# Mutating a minibinder against a PTS sugar transporter subunit

The target is the PTS sugar transporter subunit IIA from Spiroplasma.

Target sequence: MEKNQILKPEQIFLDIDESSQKETFIKIASVAKELNFINKEKKLIKAFYKREKESSTGFGDGFAIPHARNNDIKKPGIFFLRLKDGVEWDALDGNPVKIVIALIVPLDKASDTHLELLSKVAQRIIKPEVQKVLSTSKDKEKILKELMG

Starting binder sequence: QFEEEVKEMFEKFGFPKEFLNPFKFLMSNGGSIEEQKEAVKKVEKILAIIKIVIDLQDNDDDDDEALKQLKKFYKEMKKVLKKKKKKLKQQ

The two are predicted to dock like this:
């Protein structure tokens, strides 16, 4: 599986104006459709909300990892959004979320390679040295390298 | 015995062995209040990773013993975490 098909610079957004969880999910779905990851924006947005209802995806330090798996998702994808201002996410540590990293996968059994890659990305996101780069860099290529390892 | 089963499970899913340390600390009931709060934060983050792995896997295969083991671990550690957070709130 090619890493450059899962995350490209066009899937990275730095210091954007979205100011709510809803606006963030709308932005992710719009980009995912534009880049041919999905057909139905509303279905992806509903999937993100369904996951949030189970428990917040905001795991702390201003980070959230909303994720979805369904039959409208055509290929695995990662979407990175750094928000200009923190937004309410019901995060586990009670703080607003500024960095949203969305993970989407097709409903078919993803190859072990896809799942391993996404697991490693999630493991990197909780490392303080990684979080510093994701929070401060203005270079999309640097953010891409930091997430993908 | 239990620890070795969890280490093998963690290795199978590509999790580092060090992920186990905050869980062991949390279950020991030792350390200062601040050390216990720090362990809660670490466990919450690691459980979030484990949840992602669970959510993104195909759940139609009831014969996936590794995934069943991971789900069981997740559920049990969520219970331990909830009890510990309640205790720390009362102190």
């Amino acid at each position: 599986m090619e890493k450059n098909q899962i995350l490209k610079p066009e899937q990275i957004f730095l210091d954007i104006d979205e100011s709510s969880q809803k606006e963030t999910f709308i932005k992710i779905a719009s980009v995912a459709k534009e880049l041919n990851f999905i057909n139905k924006e509303k279905k992806l947005i509903k999937a993100f909300y369904k996951r949030e209802k189970e428990s917040s995806t905001g795991f702390g330090d201003g980070f959230a990892i909303p994720h979805a798996r369904n039959n409208d998702i055509k290929k695995p994808g990662i979407f990175f959004l750094r928000l200009k201002d923190g937004v309410e996410w019901d995060a586990l540590d009670g703080n607003p979320v500024k960095i949203v990293i969305a993970l989407i996968v097709p409903l078919d059994k993803a190859s072990d390679t896809h799942l391993e890659l996404l697991s490693k990305v999630a493991q990197r996101i909780i490392k303080p040295e990684v979080q510093k780069v994701l929070s401060t860099s203005k270079d999309k290529e640097k953010i891409l390298k930091e997430l993908m390892g | 015995q239990f620890e070795e089963e969890v280490k093998e499970m963690f290795e199978k899913f590509g999790f580092p062995k060090e992920f186990l340390n905050p869980f062991k600390f949390l279950m020991s009931n030792g350390g200062s209040i601040e050390e216990q709060k720090e362990a809660v934060k670490k466990v919450e983050k690691i459980l979030a990773i484990i949840k992602i792995v669970i959510d993104l896997q195909d759940n139609d295969d009831d014969d996936d013993e590794a995934l069943k083991q991971l789900k069981k671990f997740y559920k049990e550690m969520k219970k331990v975490l909830k009890k510990k957070k309640k205790k720390l709130k009362q102190q």

Every structure and every change in binding described here is predicted rather than measured.

## Leu56 to Lys and Asp58 to Leu

Leu56, in helix 3 of the binder, rests against target His67, Leu103 and Val105, while the binder's loop residue Asp58 grazes target Arg69. The predicted effect of mutating both is to weaken binding greatly.

The mutant cannot be placed reliably on the target, so its contacts are unknown. Burying a charged lysine among hydrophobic side chains is a plausible cause. The parent sequence, meaning the best design so far, changes only when a mutant improves on it, so these mutations are discarded.

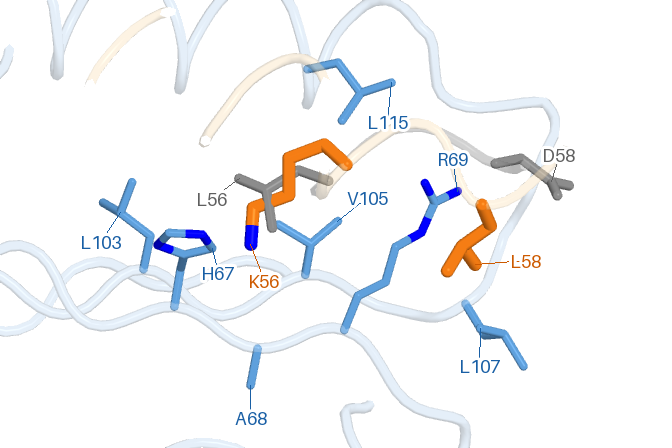
Leu56 to Lys and Asp58 to Leu near target His67, Arg69 and Val105, with old side chains gray, new ones orange and target residues blue. The close-ups each come from a single predicted structure, whose polar contacts are dashed; some don't hold up in repeat predictions, and the text doesn't count them.

## Glu44 to Asn, Lys51 to Met and Asp55 to Glu

Along binder helix 3, Glu44 touches target Leu92, Lys51 lies against target Arg51 and forms a salt bridge with target Glu54, and Asp55 pairs with target Arg51 and hydrogen-bonds to target His67. This mutant is predicted to bind worse.

Glu55 keeps those polar partners, but Met51 loses the salt bridge, Asn44 hardly reaches Leu92, and binder Phe19 and Lys45 lose packing. The cost may be shared among these losses.

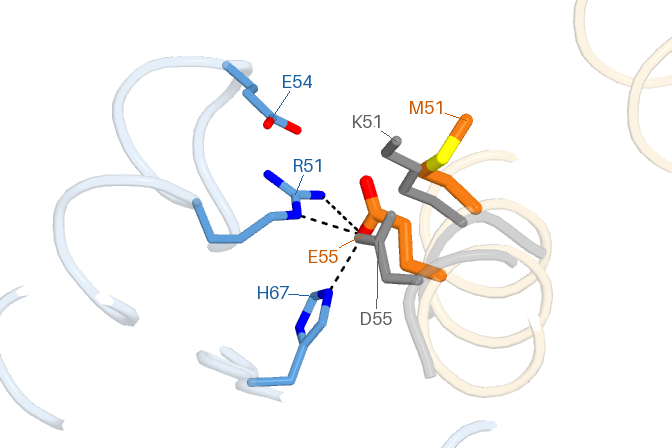
Asp55 to Glu and Lys51 to Met beside target Arg51, Glu54 and His67.

## Ile49 to His, Leu56 to Met and Asp58 to Trp

Binder Ile49, in helix 3, meets Ala122, Gln123 and Ile126 on a target helix; Leu56 covers the patch around target Val105, and Asp58 lies near target Arg69. In this mutant, predicted recognition of the target is much poorer.

All the new side chains find contacts, with Trp58 spreading over target Arg69, Leu107 and Lys109, although binder Glu44 leaves Leu92. The contacts alone do not explain so large a drop; polar histidine may suit the site poorly.

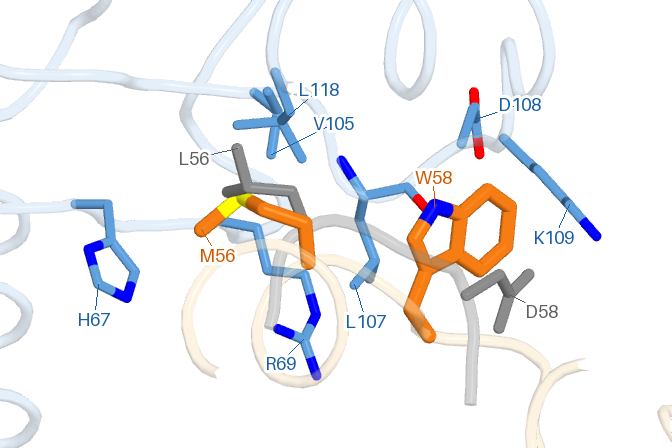
Leu56 to Met and Asp58 to Trp among target His67, Arg69, Val105, Leu107 and Lys109.

## Ile49 to His and Lys51 to Glu

These mutations replace the binder's isoleucine against the target helix and its lysine paired with target Glu54. With both in place, modelled binding is far weaker than for the parent sequence.

Glu51 forms a salt bridge with target Arg51. His49 hydrogen-bonds to the backbone of target Ala122 but gives up Gln123 and Ile126. Both mutants carrying His49 fare badly, which suggests that this position prefers an aliphatic side chain.

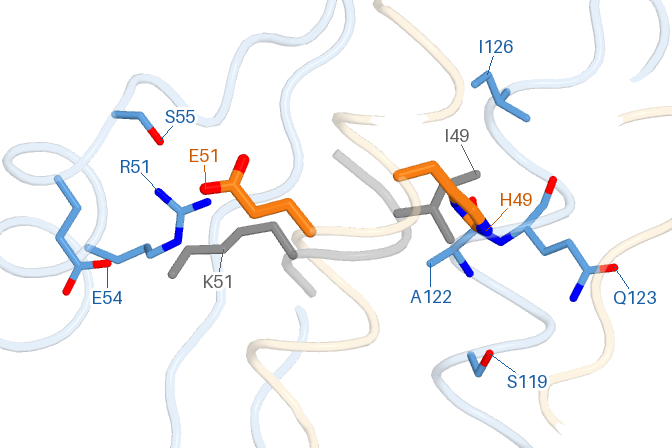
Ile49 to His and Lys51 to Glu with target Arg51, Glu54, Ala122 and Ile126.

## Ile52 to Glu, Leu56 to Tyr and Gln57 to His

In binder helix 3, Ile52 sits on the target strand residues Ile65, His67 and Leu103, Leu56 lies alongside it, and Gln57 touches target Leu115. What these mutations do to computed binding is weaken it sharply.

No dependable bound arrangement emerges. A carboxylate on this largely nonpolar surface is a likely liability, since it must shed water, but the other mutations may contribute.

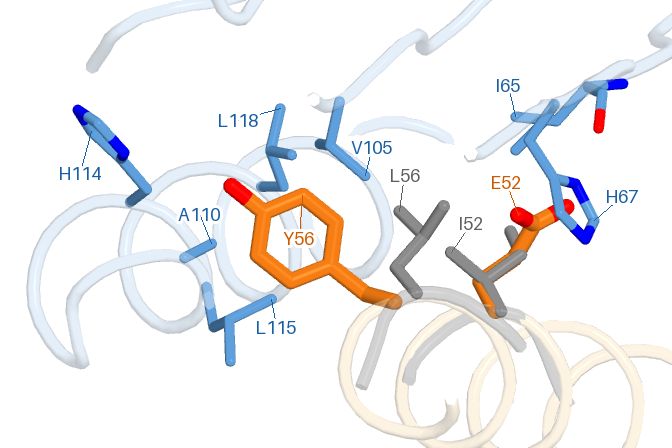
Leu56 to Tyr and Ile52 to Glu, overlaid on the parent's pose, near target Ile65, His67 and Val105.

## Ala48 to Met, Ile52 to Gln and Asp58 to Glu

Binder Ala48, in helix 3, touches target Phe59; Ile52 covers the target strands, and Asp58 skims target Arg69. The mutant is expected to bind much worse.

Met48 reaches further, to target Thr57, Gly58 and Leu92, but Gln52 loses Ile65, and binder Glu44, Lys45 and Ile49 each lose packing. Even an uncharged polar group may be unwelcome at position 52, or the bulky methionine may displace its neighbors.

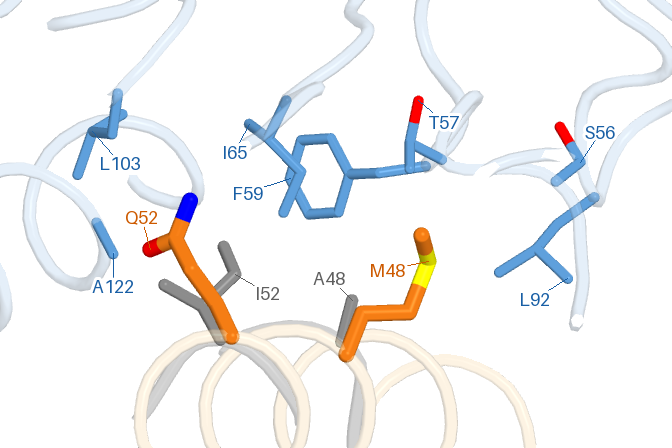
Ile52 to Gln and Ala48 to Met with target Phe59, Ile65, Leu92 and Leu103.

## Ala48 to Val, Asp55 to Glu and Leu56 to Ile

The original binder residues contact target Phe59, the Arg51 and His67 pair, and the Val105 patch, respectively. Predicted recognition of the target is poorer in this mutant.

Val48 and Glu55 retain their partners, while Ile56 trades target His67 and Leu103 for Leu115 and Leu118. Binder Lys45 again loses its packing, as in the earlier Glu55 mutant, so the longer acid may shift the helix.

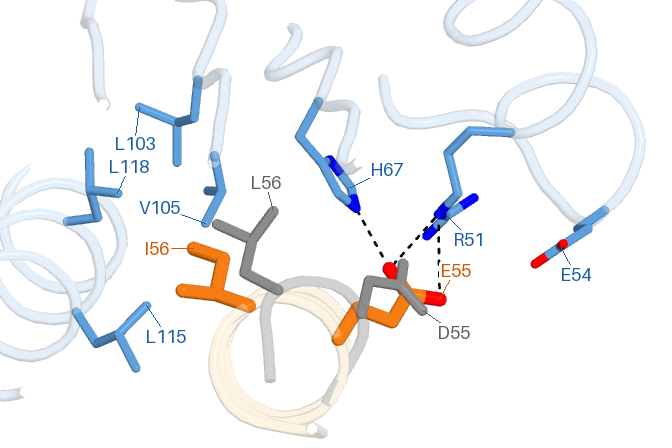
Leu56 to Ile and Asp55 to Glu near target Arg51, His67, Val105 and Leu118.

## Gly14 to Asn and Ile49 to Val

Gly14, in a binder loop, makes a backbone hydrogen bond to target Gln123, and Ile49 meets target Ala122, Gln123 and Ile126. With these mutations in place, predicted binding is stronger than for the parent sequence, and both are carried forward.

The partners are unchanged, so contacts do not explain the gain. Valine, one carbon smaller, may fit the target helix more comfortably, but its effect cannot be separated from that of Asn14.

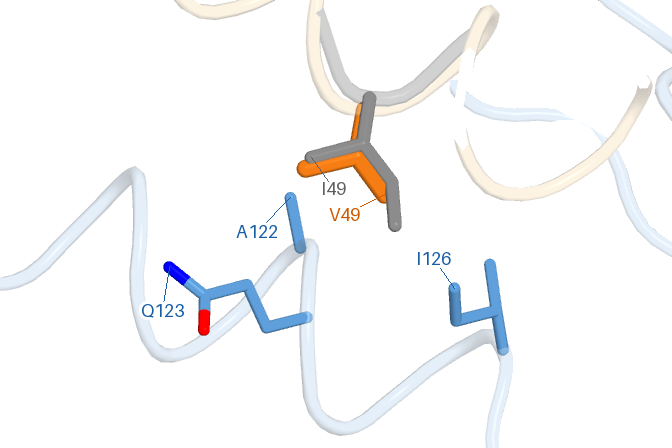
Ile49 to Val against target Ala122, Gln123 and Ile126.

## Val49 to Ile and Lys51 to Met

In the new parent sequence, Val49 faces the target helix and Lys51 pairs with target Glu54. The predicted effect of these mutations is a large loss of binding.

Ile49 touches the same residues as valine, whereas Met51 loses the salt bridge and only brushes target Arg51 and His67. Both the restored bulk and the missing charge may matter.

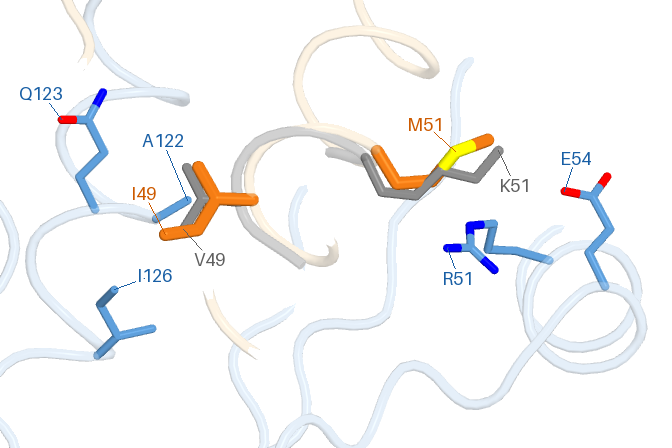
Val49 to Ile and Lys51 to Met with target Arg51, Glu54, Ala122 and Ile126.

## Phe19 to Tyr, Ala39 to Thr and Ile52 to Val

Phe19, in binder helix 2, lies on target Gln123 and Ile126. In helix 3, Ala39 has no lasting target contact, and Ile52 covers target Ile65, His67 and Leu103. This mutant is predicted to bind better and becomes the parent sequence.

Tyr19 preserves the ring's contacts, Thr39 stays off the interface, and Val52 exchanges target Leu103 for Ala122. A smaller side chain that remains hydrophobic may seat the helix better, although no mutation is tested alone.

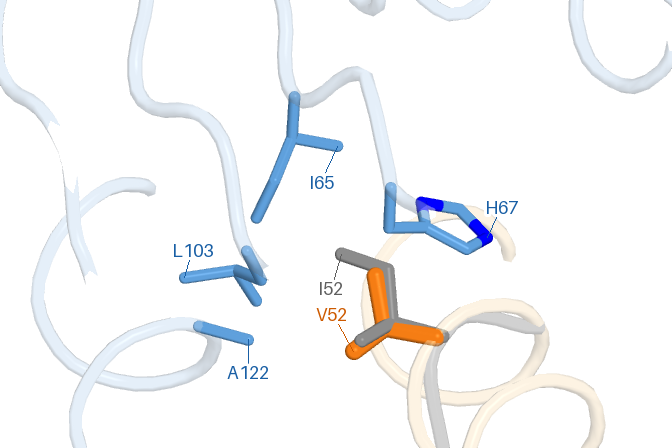
Ile52 to Val among target Ile65, His67, Leu103 and Ala122.

## Phe13 to Leu, Lys41 to Glu and Val53 to Ile

Phe13, in binder helix 1, grazes target Ser119. In helix 3, Val53 rests on that serine, while Lys41 has no regular partner. Modelled recognition of the target is poorer in this mutant.

Leu13 skims target Gln123, Glu41 remains free, and Ile53 keeps Ser119. These small differences offer no clear explanation.

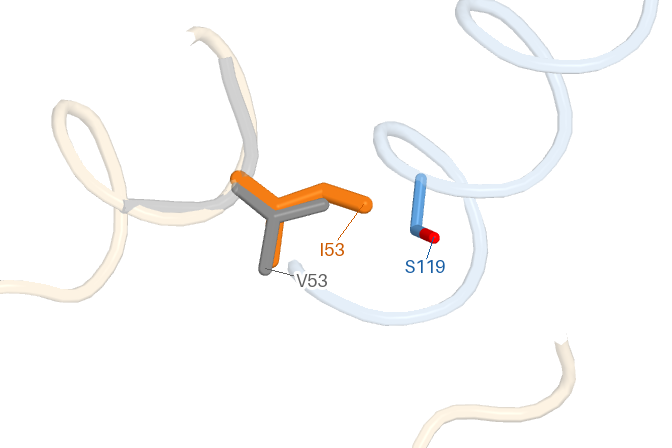
Val53 to Ile beside target Ser119.

## Ala66 to Glu and Gln69 to Ala

Both residues belong to binder helix 4 and make no persistent contact with the target. With the mutations in place, predicted binding is about the same as for the parent sequence.

The replacements also stay clear of the target, which probably explains their neutrality. Neither is kept.

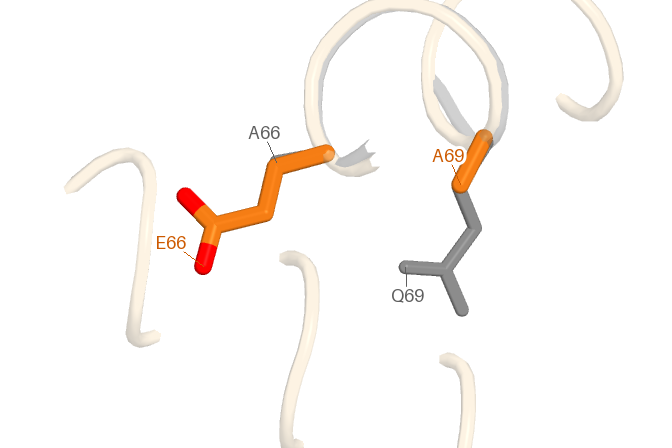
Ala66 to Glu and Gln69 to Ala, with no target residue near enough to show.

## Pro16 to Ala and Val53 to Ile

Pro16, in a binder loop, lightly touches target Gln123, and Val53 meets target Ser119. What this pair does to predicted binding is weaken it.

Binder Ala16 and Tyr19 gain hydrogen bonds with Gln123, but Val52 loses target Ala122. Ile53, still on Ser119, recurs in a weaker mutant, suggesting that its extra carbon crowds the interface; losing proline may also loosen the loop.

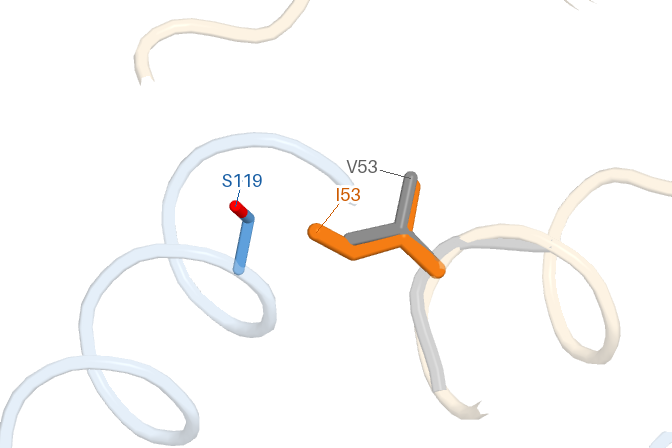
Val53 to Ile next to target Ser119.

## Phe15 to Trp and Tyr19 to Gln

The binder's loop residue Phe15 brushes target Ser119 and Gln123, and Tyr19 covers target Gln123 and Ile126. This mutant is computed to bind worse.

Trp15 hydrogen-bonds to Ser119 and Gln19 to Gln123. However, position 19 leaves Ile126, binder Asn14 loses its hydrogen bond, and Val52 loses target Ala122. The new polar contacts apparently fail to repay these losses.

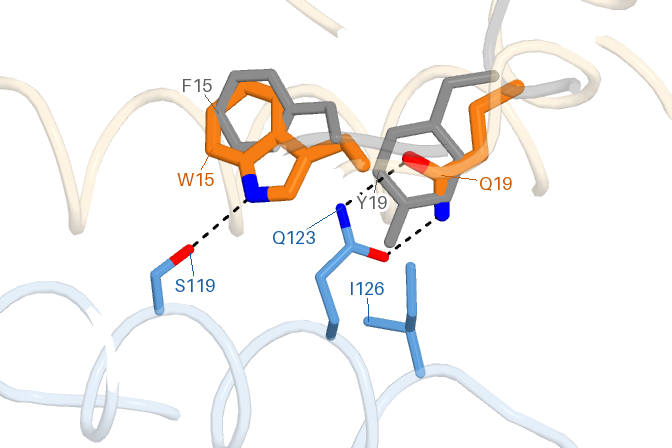
Tyr19 to Gln and Phe15 to Trp with target Ser119, Gln123 and Ile126.

## Gln57 to Met and Leu67 to Met

Binder Gln57 now only just reaches target Leu115, and Leu67, in binder helix 4, is off the interface. Predicted recognition of the target is essentially unchanged in this mutant.

Met57 settles against Leu115 while binder Val53 leaves target Ser119, so gain and loss may cancel. The parent sequence stands.

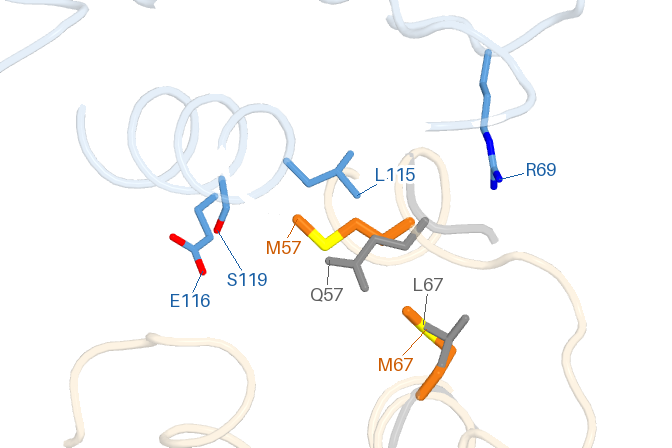
Gln57 to Met and Leu67 to Met, shown with target Leu115, Glu116 and Ser119.

## Lys45 to Arg, Val52 to Ser and Val53 to Ile

In binder helix 3, Lys45 lies across target Phe59 and Ile126 and pairs with Asp61. Val52 contacts target Ile65, His67 and Ala122, and Val53 contacts target Ser119. With these mutations, expected binding is weaker than for the parent sequence.

Arg45 and Ile53 keep their partners, and binder Asp58 gains a salt bridge to target Arg69, but Ser52 retains only His67. Lost hydrophobic packing fits the other polar substitutions at position 52, though Ile53 is also suspect.

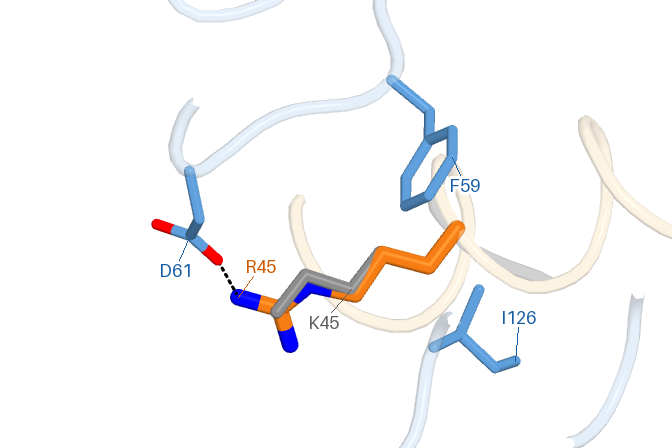
Lys45 to Arg beside target Phe59, Asp61 and Ile126.

## Phe15 to Gln, Lys45 to Glu and Leu56 to Val

Binder Phe15 skims target Ser119 and Gln123, Lys45 pairs with target Asp61, and Leu56 touches target His67, Leu103, Val105 and Leu118. The predicted effect of the mutations is to leave binding much as it is, and none is adopted.

Glu45 keeps its packing but brings a negative charge near Asp61, which now pairs with binder Lys41. Gln15 hydrogen-bonds to Ser119 and Gln123, while Val56 meets target Val105 and Leu115 and makes a backbone hydrogen bond to Arg69. These gains may offset the repulsion.

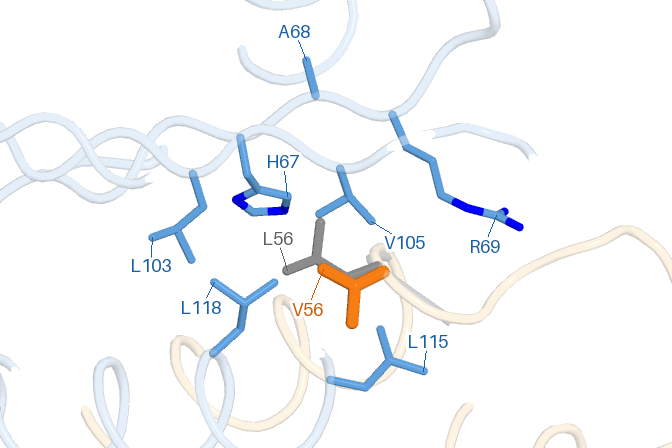
Leu56 to Val among target His67, Arg69, Val105 and Leu115.

## Phe13 to Met and Leu56 to Phe

Binder Phe13 has a marginal contact with target Ser119, and Leu56 occupies the patch around target Val105. This mutant is predicted to bind about equally well and is not retained.

Met13 has no stable contact, while Phe56 keeps leucine's partners and adds target Arg69. The patch seems to accommodate hydrophobic side chains of different sizes.

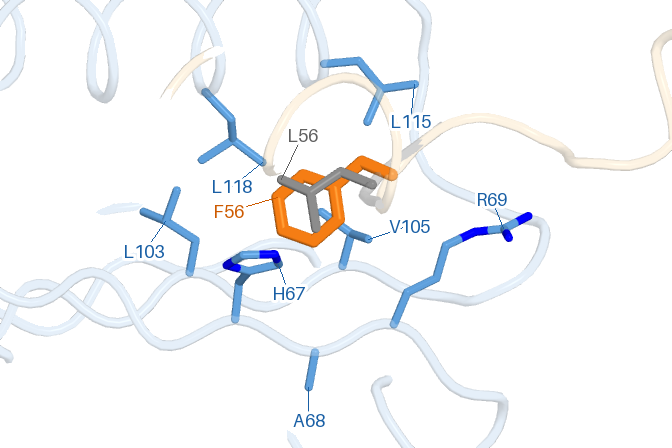
Leu56 to Phe against target His67, Arg69, Leu103, Val105 and Leu118.

## Tyr19 to Trp, Glu44 to Asp and Lys51 to Asp

Binder Tyr19 lies on target Gln123 and Ile126, Glu44 touches target Leu92, and Lys51 pairs with target Glu54. In this mutant, modelled recognition of the target is about the same, so the parent sequence remains.

Trp19 and Asp44 preserve their contacts. Asp51 sits near the like-charged Glu54 but gains a salt bridge to target Arg51 and a hydrogen bond to His67. With opposite charges neighboring each other, the target can apparently partner either sign here.

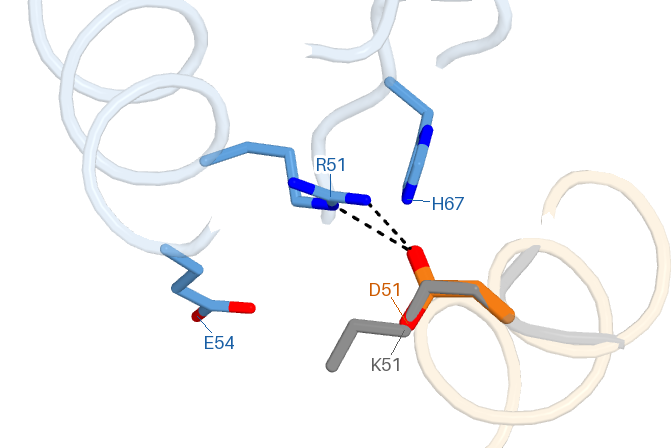
Lys51 to Asp with target Arg51, Glu54 and His67.

## What this target wants from a binder

The best design carries Gly14 to Asn, Phe19 to Tyr, Ala39 to Thr, Ile49 to Val and Ile52 to Val, and is predicted to bind better than the starting sequence.

Final binder sequence: QFEEEVKEMFEKFNFPKEYLNPFKFLMSNGGSIEEQKETVKKVEKILAVIKVVIDLQDNDDDDDEALKQLKKFYKEMKKVLKKKKKKLKQQ

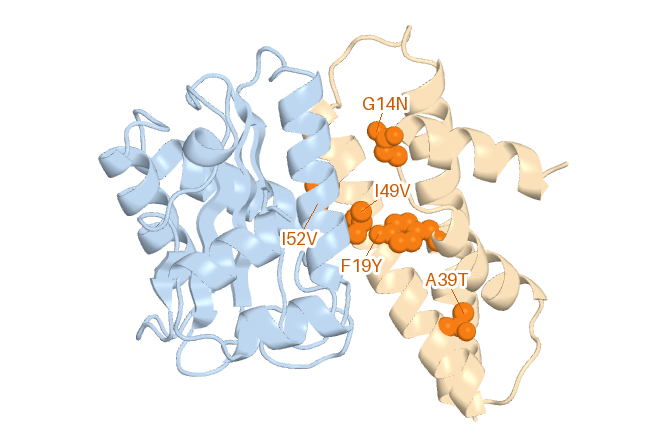
The final complex, with the target pale blue, the binder pale orange and side chains that differ from the start as orange spheres.

Because every mutant combines mutations, preferences at single positions are inferences. The predictions favor a hydrophobic face on binder helix 3: alanine at 48 against target Phe59, valines at 49 and 53 against the target helix, and valine at 52 on the target strands. Position 56 suits leucine, with valine or phenylalanine tolerated in the combinations tried.

Around this face, they favor an aromatic ring at binder position 19 over target Gln123 and Ile126, a backbone hydrogen bond from position 14 to Gln123, and Asp55 against target Arg51 and His67. Binder position 51 does best with a salt-bridging lysine or aspartate, and Lys45 supplies both packing and a partner for target Asp61, although its charge appears replaceable.

The predictions argue against polar residues at binder position 52, histidine at 49, methionine at 51, isoleucine at 53, glutamate at 55 and lysine at 56. Extra contacts at the rim do not appear to rescue a poor fit at the center.